# Side-chain replacements in a minibinder against CheW

The target is chemotaxis protein CheW from Spongiibacteraceae.

Target sequence: MSHADIMAGSNAESDSKQYLTFYLNGEEYGVEILRVQGIQGWDTVTPIPHSPEYILGVMNLRGAIVPIIDLRKRFNMPDMDIGKTTVIIVVKTHNDGESRTIGMVTDAVSEVYSIDENALQPLPDFGGSVSSEFVKGLSTIEDKMLILLDIDRLLDIRDKLAPNSQSSAA

Starting binder sequence: KKKLPLSKKFKRYLELLKYLSKDDDELDFRFYDLDGSLVQFESEVVNGIRRYTIRLKPADDENENFDDDNYYEYVAEEPV

In silico complex, binder last:
Amino acid sequence: MSHADIMAGSNAESDSKQYLTFYLNGEEYGVEILRVQGIQGWDTVTPIPHSPEYILGVMNLRGAIVPIIDLRKRFNMPDMDIGKTTVIIVVKTHNDGESRTIGMVTDAVSEVYSIDENALQPLPDFGGSVSSEFVKGLSTIEDKMLILLDIDRLLDIRDKLAPNSQSSAA
Amino acid sequence: KKKLPLSKKFKRYLELLKYLSKDDDELDFRFYDLDGSLVQFESEVVNGIRRYTIRLKPADDENENFDDDNYYEYVAEEPV
């Protein structure tokens, strides 16, 4: 075993970014951990009139009004029952120089992985529920396939909310 | 309570807890793992020392609190 073999785990992280992963409909997805602002359990959200079905409403998170997006509905997946593992992952998106804080409802939180973005594979099948425009790519790690999301495109809801529901601070 | 072993998964949980704690001097939340076990993340800063605590209650325990001795715990500390 060479000295390089001893450092294999560290070398695998030299061009890597960390991702928080979670489950939707039996598959594992990831978002850049630097975009994650928090995690909380499921709680009741306040509906927004005239919003798309996948925008469940808003939640007050430590004084901020945060839109809550149902990712299963966003991806046209079967509806989920809210269970004990259901979590809301709070992320920050960036569009046109503006940041917005948005909560994503997921089936369960999973883990944190270091992912080499230079080795991502393209989404292999168009017939799935998730549009390729919302996917950075696929990564295989520890015999699992991870679908890495482009949350700036996925959670671009600037034109979908009623007036005065924008949050520029978060 | 029993000591939580440092498996690969729990080392990754520690990374998540450290990340979530960087913008918050106190953090205390819980979530259920897919196997049904209850996981609690706790972080606090006292006297310039940041203390991270991960607690795990087995899936078959109906007590959803960490007020008994039927749970596993791991603690790490570092200077702020």
């Amino acid at each position: 075993m060479s000295h390089a073999d001893i450092m294999a785990g560290s070398n695998a992280e030299s061009d890597s970014k960390q991702y928080l992963t979670f489950y939707l409909n039996g598959e594992e997805y990831g978002v850049e951990i630097l975009r994650v602002q928090g995690i909380q359990g499921w709680d009741t959200v306040t509906p927004i009139p005239h919003s798309p079905e996948y925008i469940l409403g808003v939640m007050n998170l430590r004084g901020a009004i945060v839109p809550i997006i149902d990712l299963r509905k966003r991806f046209n997946m079967p509806d989920m029952d809210i269970g004990k593992t259901t979590v809301i992952i709070v992320v920050k998106t960036h569009n046109d120089g503006e940041s917005r804080t948005i909560g994503m409802v997921t089936d369960a939180v999973s883990e944190v992985y270091s992912i080499d973005e230079n080795a991502l594979q393209p989404l292999p099948d168009f017939g799935g529920s998730v549009s390729s425009e919302f996917v950075k790519g696929l990564s295989t790690i520890e015999d699992k396939m991870l679908i890495l999301l482009d949350i700036d495109r996925l959670l671009d809801i600037r034109d979908k909310l009623a007036p005065n529901s924008q949050s520029s601070a978060a | 309570k029993k000591k939580l072993p440092l498996s690969k998964k729990f080392k990754r949980y520690l990374e998540l807890l450290k990340y979530l704690s960087k913008d918050d001097d106190e953090l205390d939340f819980r979530f259920y793992d897919l196997d049904g076990s209850l996981v609690q993340f706790e972080s606090e800063v006292v006297n310039g020392i940041r203390r991270y605590t991960i607690r795990l209650k087995p899936a078959d325990d109906e007590n959803e609190n960490f007020d008994d001795d039927n749970y596993y715990e791991y603690v790490a500390e570092e200077p702020v």

Nothing here is measured; every structure and outcome is a computed prediction.

## Trial 1: Y32L

Problem: Y32, on the binder's first strand, rests against target K84 and T85. Could Y32L weaken the interaction?

Solution: Yes, predicted binding falls sharply, and no reliable pose emerges. Leucine probably cannot match the ring's broad contact. The starting design remains the baseline.

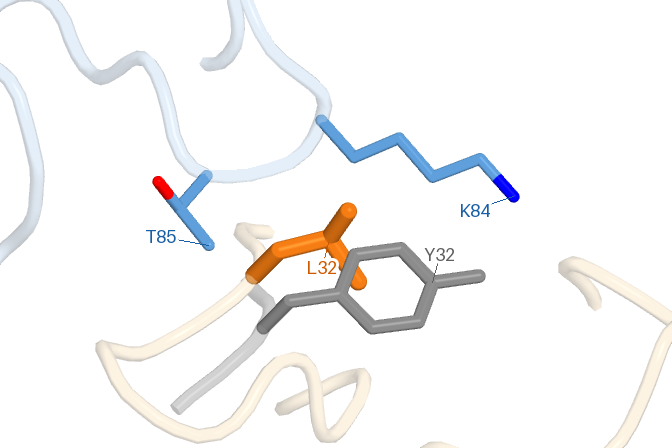
Y32L beside target K84 and T85, with the old side chain gray, the new one orange and target residues blue. Throughout, dashed lines are the polar contacts of just the one model drawn; only those that persist from model to model count as bonds in the text.

## Trial 2: E64D

Problem: Binder loop residue E64 forms a salt bridge with target K84. What does E64D mean for binding?

Solution: Predicted binding is essentially unaltered, so the baseline stays. The shorter aspartate makes no lasting target contact, and some contacts of the binder's first helix rearrange. The bridge appears dispensable.

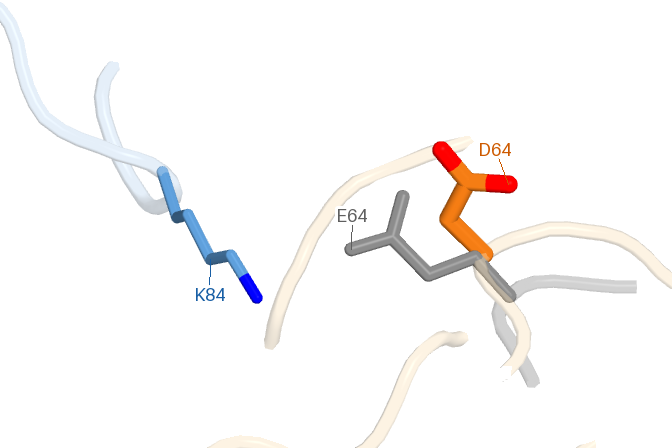
E64D beside target K84.

## Trial 3: L16F

Problem: L16, in the binder's first helix, touches target L20 and V112. Does L16F improve or worsen binding?

Solution: It worsens predicted binding and is dropped. The pose becomes uncertain, and the contacts do not explain why this hydrophobic replacement suits a hydrophobic patch less well.

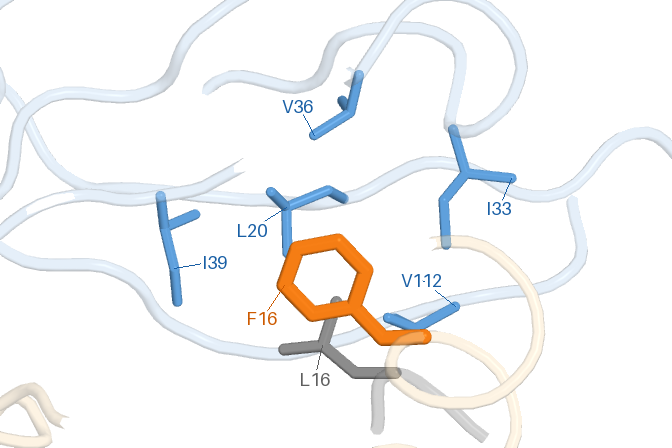
L16F with target L20, I33, V36, I39 and V112.

## Trial 4: R12Y

Problem: Binder helix residue R12 lies against target E111, V112 and Y113 and forms salt bridges with E111 and E142. Does R12Y impair binding?

Solution: Yes, modelled binding is severely impaired, with no dependable pose. Tyrosine lacks the positive charge that probably suits these acidic neighbours. R12 stays.

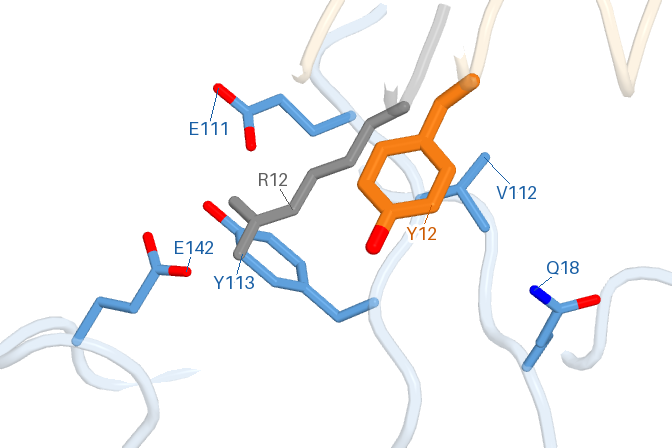
R12Y with target Q18, E111, V112, Y113 and E142.

## Trial 5: L16I

Problem: L16I puts an isomer in place of the binder leucine touching target L20 and V112. Is affinity likely to rise or fall?

Solution: It is predicted to fall steeply, and the baseline stands. No clear pose results. Branching nearer the backbone may fit poorly here or make the helix less stable.

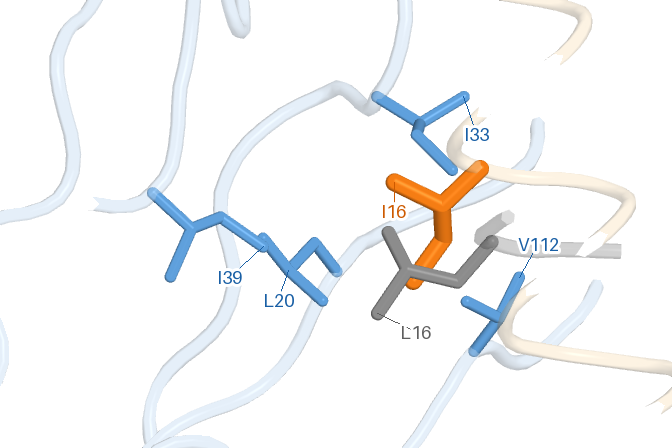
L16I with target L20, I33, I39 and V112.

## Trial 6: R12F

Problem: Binder R12 pairs with the charges of target E111 and E142. Is binding preserved in the R12F variant?

Solution: No, computed binding is greatly reduced, so arginine remains. The binder cannot be placed reliably. As with tyrosine, a ring seems a poor substitute for a flexible, charged chain.

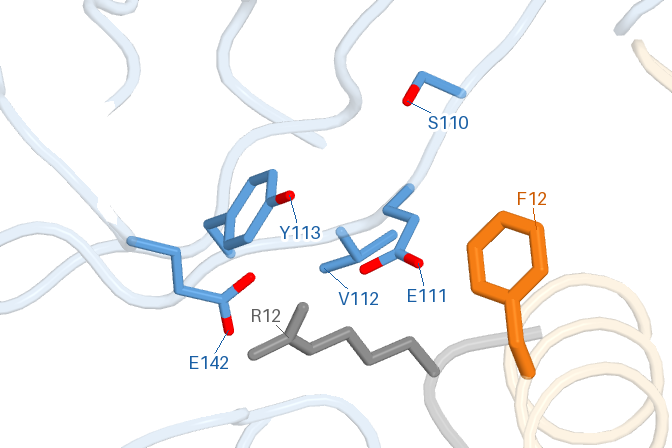
R12F with target S110, E111, V112, Y113 and E142.

## Trial 7: Y32E

Problem: Y32E puts an acid where the binder's tyrosine meets target K84 and T85. Could it weaken the interaction?

Solution: Yes, a large loss is predicted, and the replacement is discarded. No convincing pose forms. A charge opposite to the lysine's apparently cannot make up for the ring's packing.

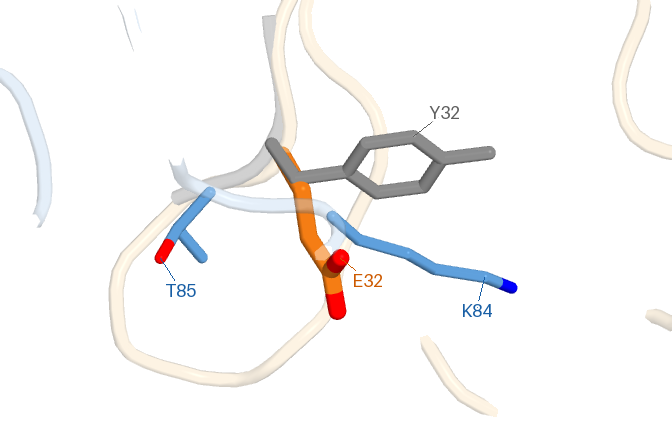
Y32E, laid onto the baseline pose, with target K84 and T85.

## Trial 8: E15M

Problem: Binder helix residue E15 hydrogen-bonds to target Q18. What is the consequence of E15M for binding?

Solution: Predicted binding is much reduced, so E15 stays. The pose is unresolved. Methionine gives up both the charge and the hydrogen-bonding carboxylate, though which loss matters is unclear.

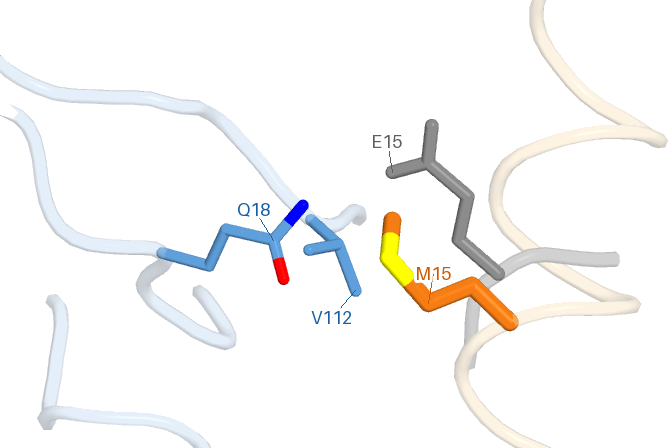
E15M with target Q18 and V112.

## Trial 9: Y32D

Problem: The binder's Y32 ring covers target K84 and T85. Can you tell whether Y32D improves or worsens binding?

Solution: It greatly worsens modelled binding and is set aside. With no trustworthy pose for leucine, glutamate or aspartate, this strand position seems to need tyrosine's broad surface.

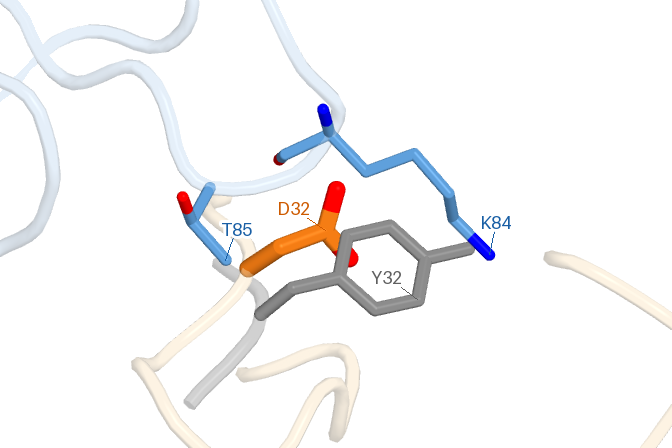
Y32D with target K84 and T85.

## Trial 10: F31G

Problem: F31, on the binder's first strand, presses against target V109. Does F31G impair binding?

Solution: Yes, severe impairment is predicted, and the baseline holds. No definite pose appears. Glycine removes the hydrophobic side chain and may also loosen the strand.

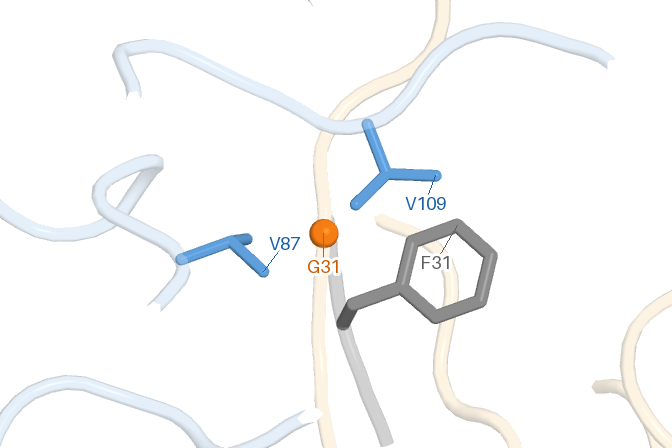
F31G with target V87 and V109.

## Trial 11: L20Q

Problem: The binder's L20, in its first helix, sits against target G38 and I39. Is L20Q likely to gain or lose affinity?

Solution: It is expected to lose affinity and is not kept. The placement becomes doubtful, perhaps because a polar amide is costly to bury against this nonpolar surface.

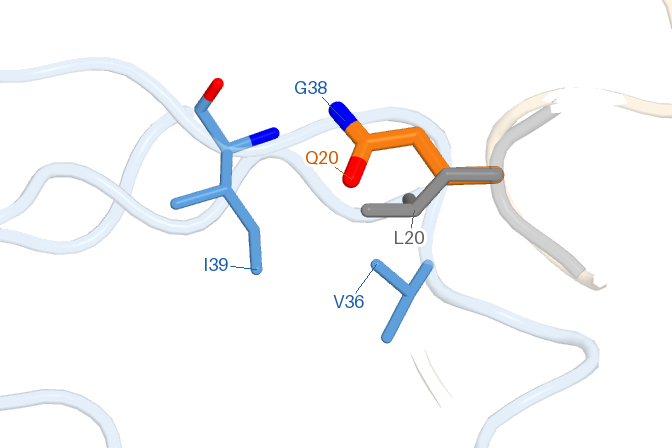
L20Q, laid onto the baseline pose, with target V36, G38 and I39.

## Trial 12: L34S

Problem: Binder loop residue L34 contacts target Y23 and A108. Is binding preserved with L34S?

Solution: No, predicted binding is reduced, so leucine stays. The model settles on no firm pose. Serine is probably too small and polar to cover this patch.

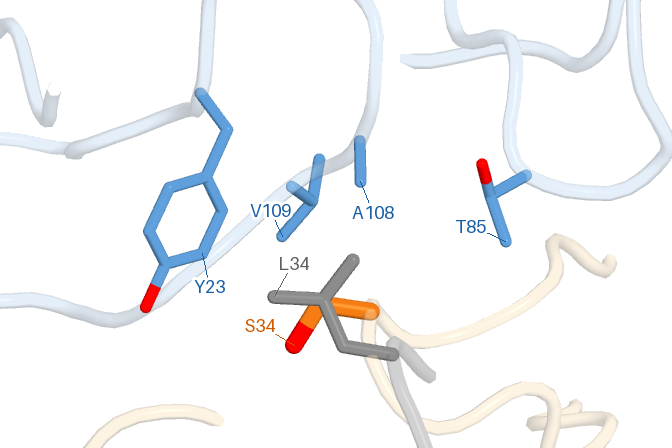
L34S with target Y23, T85, A108 and V109.

## Trial 13: Y19G

Problem: Binder helix residue Y19 nestles against target I33, L34 and V36 and hydrogen-bonds to their backbone. Could Y19G weaken the interaction?

Solution: Yes, it is predicted to weaken it greatly, and Y19 remains. No credible pose survives. Losing the ring and hydroxyl may explain this, as may glycine's tendency to destabilize helices.

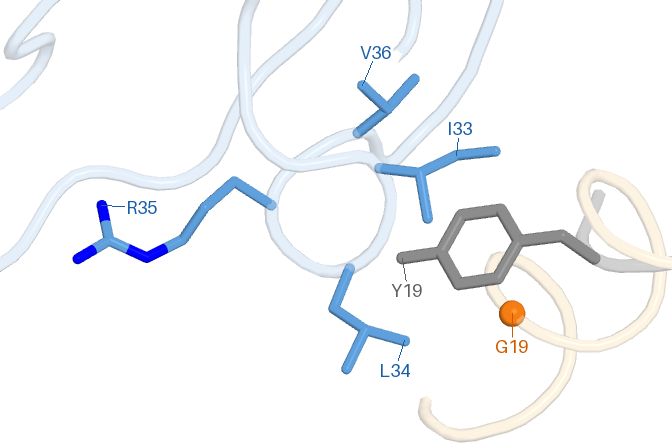
Y19G with target I33, L34, R35 and V36.

## Trial 14: F31N

Problem: F31N swaps the binder ring touching target V109 for a small amide. How does binding respond?

Solution: Computed binding drops sharply, leaving the baseline unchanged. The pose is unreliable, plausibly because polar asparagine offers the valine little hydrophobic surface.

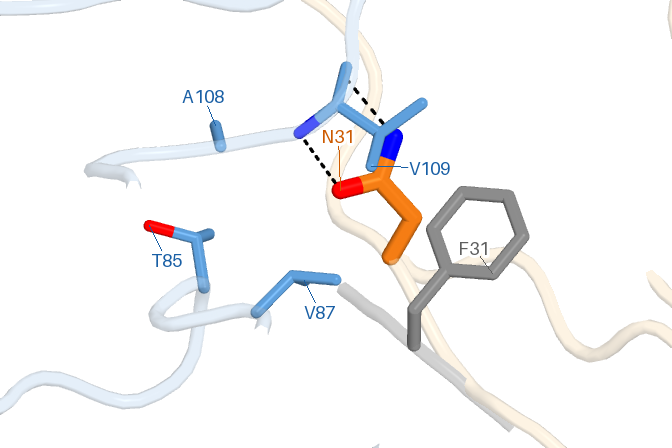
F31N with target T85, V87, A108 and V109.

## Trial 15: F31A

Problem: F31A leaves a methyl group where the binder's ring meets target V109. Does it improve or worsen binding?

Solution: Predicted binding is far worse, and F31 is retained. Again the pose is uncertain. Alongside glycine and asparagine, alanine suggests that this position needs bulk as well as nonpolar character.

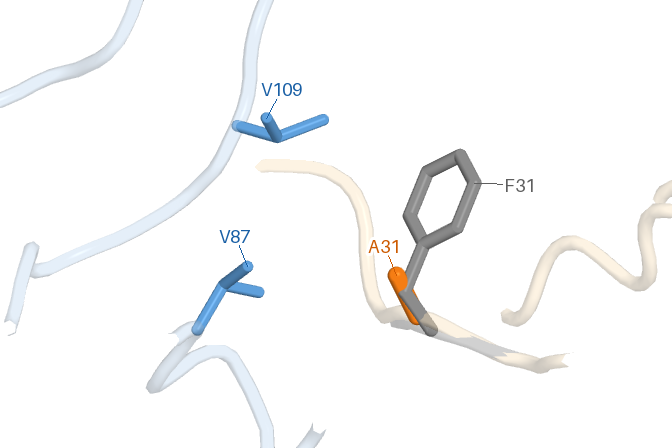
F31A with target V87 and V109.

## Trial 16: Y13L

Problem: Y13, in the binder's first helix, only grazes target S110. Does Y13L impair binding?

Solution: No, it greatly improves predicted binding, and this variant becomes the baseline. Binder L13 now rests on target E111, while binder K9, L16 and L20 gain contacts with target S110, V36 and Q37, respectively. Hydrogen bonds disappear between binder E15 and target Q18, and between binder Y19 and the target backbone at I33 and V36. The smaller leucine may let the helix seat more snugly, outweighing those losses.

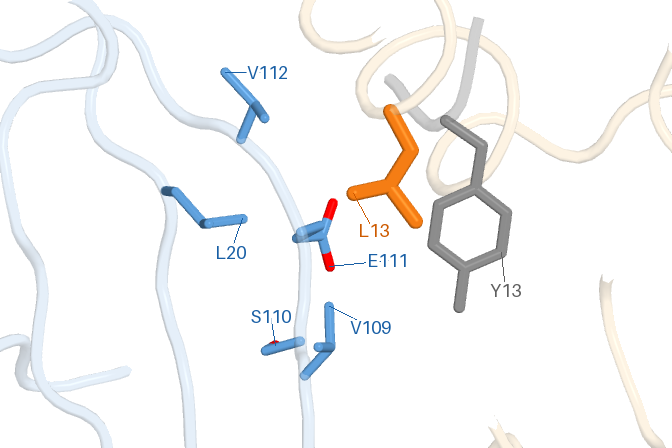
Y13L with target L20, V109, S110, E111 and V112.

## Trial 17: L16W

Problem: In the baseline carrying Y13L, binder L16 touches target L20, I33 and V36. Is L16W likely to gain or lose affinity?

Solution: It is predicted to gain affinity and is carried forward. The pose shifts, with W16 lying across target I33, V36, G38 and I39 and hydrogen-bonding to the V36 backbone. Binder K9 trades packing against target S110 for a hydrogen bond to its backbone. Binder R12 gains contact with target Q18 and a bond to the V112 backbone, but loses its E111 salt bridge and Y113 contact.

Tryptophan may help by combining a wide hydrophobic face with a hydrogen-bond donor, which phenylalanine and isoleucine lack. Those were tried without Y13L, however, so the comparison is imperfect.

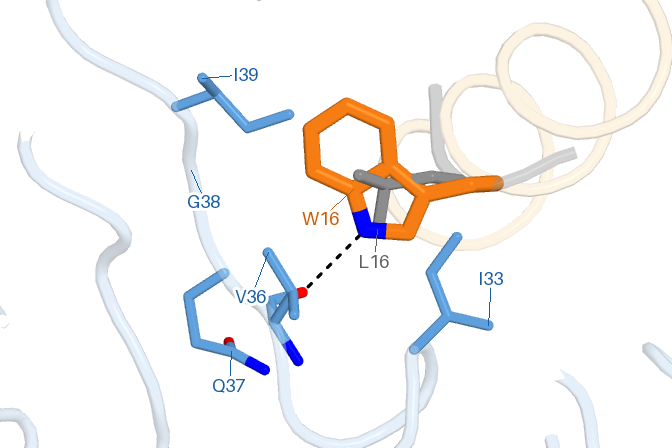
L16W, with the old binder laid onto the new pose, beside target I33, V36, Q37, G38 and I39.

## The design with Y13L/L16W

The best design overall carries Y13L/L16W and is predicted to bind far better than the start.

Final sequence: KKKLPLSKKFKRLLEWLKYLSKDDDELDFRFYDLDGSLVQFESEVVNGIRRYTIRLKPADDENENFDDDNYYEYVAEEPV

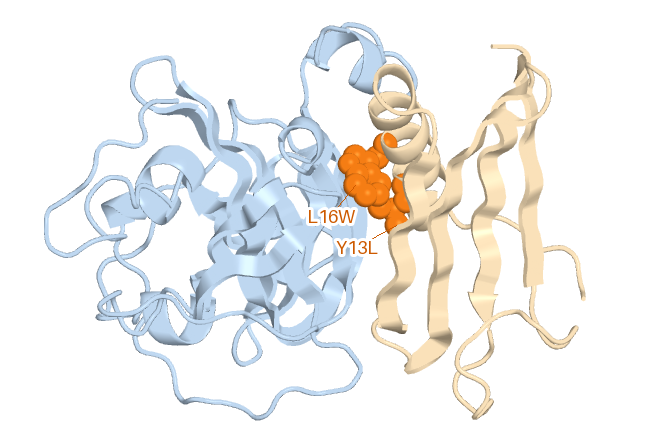
The final complex, with the target pale blue, the binder pale orange and the Y13L/L16W side chains as orange spheres.

## What does CheW want from a binder?

On the binder's first helix, the predictions favor compact leucine at 13, finally against target V112, together with tryptophan at 16 over the hydrophobic patch around target V36 and I39. They also favor keeping binder R12 near target Q18 and V112, Y19 against target L34, and nonpolar leucine at 20. Glutamate is preferred to methionine at 15, although its original hydrogen bond appears dispensable.

Beyond the helix, they favor aromatic binder F31 against target I39, V87 and V109, aromatic Y32 against target K84 and T85, and hydrophobic binder L34 against target Y23. The salt bridge from binder E64 seems optional.

The predictions argue against aromatic rings at binder position 12, glycine at 19, polar replacements at 20 or 34, and giving up the rings at 31 or 32. Phenylalanine and isoleucine at 16 are also disfavored, at least while position 13 is tyrosine.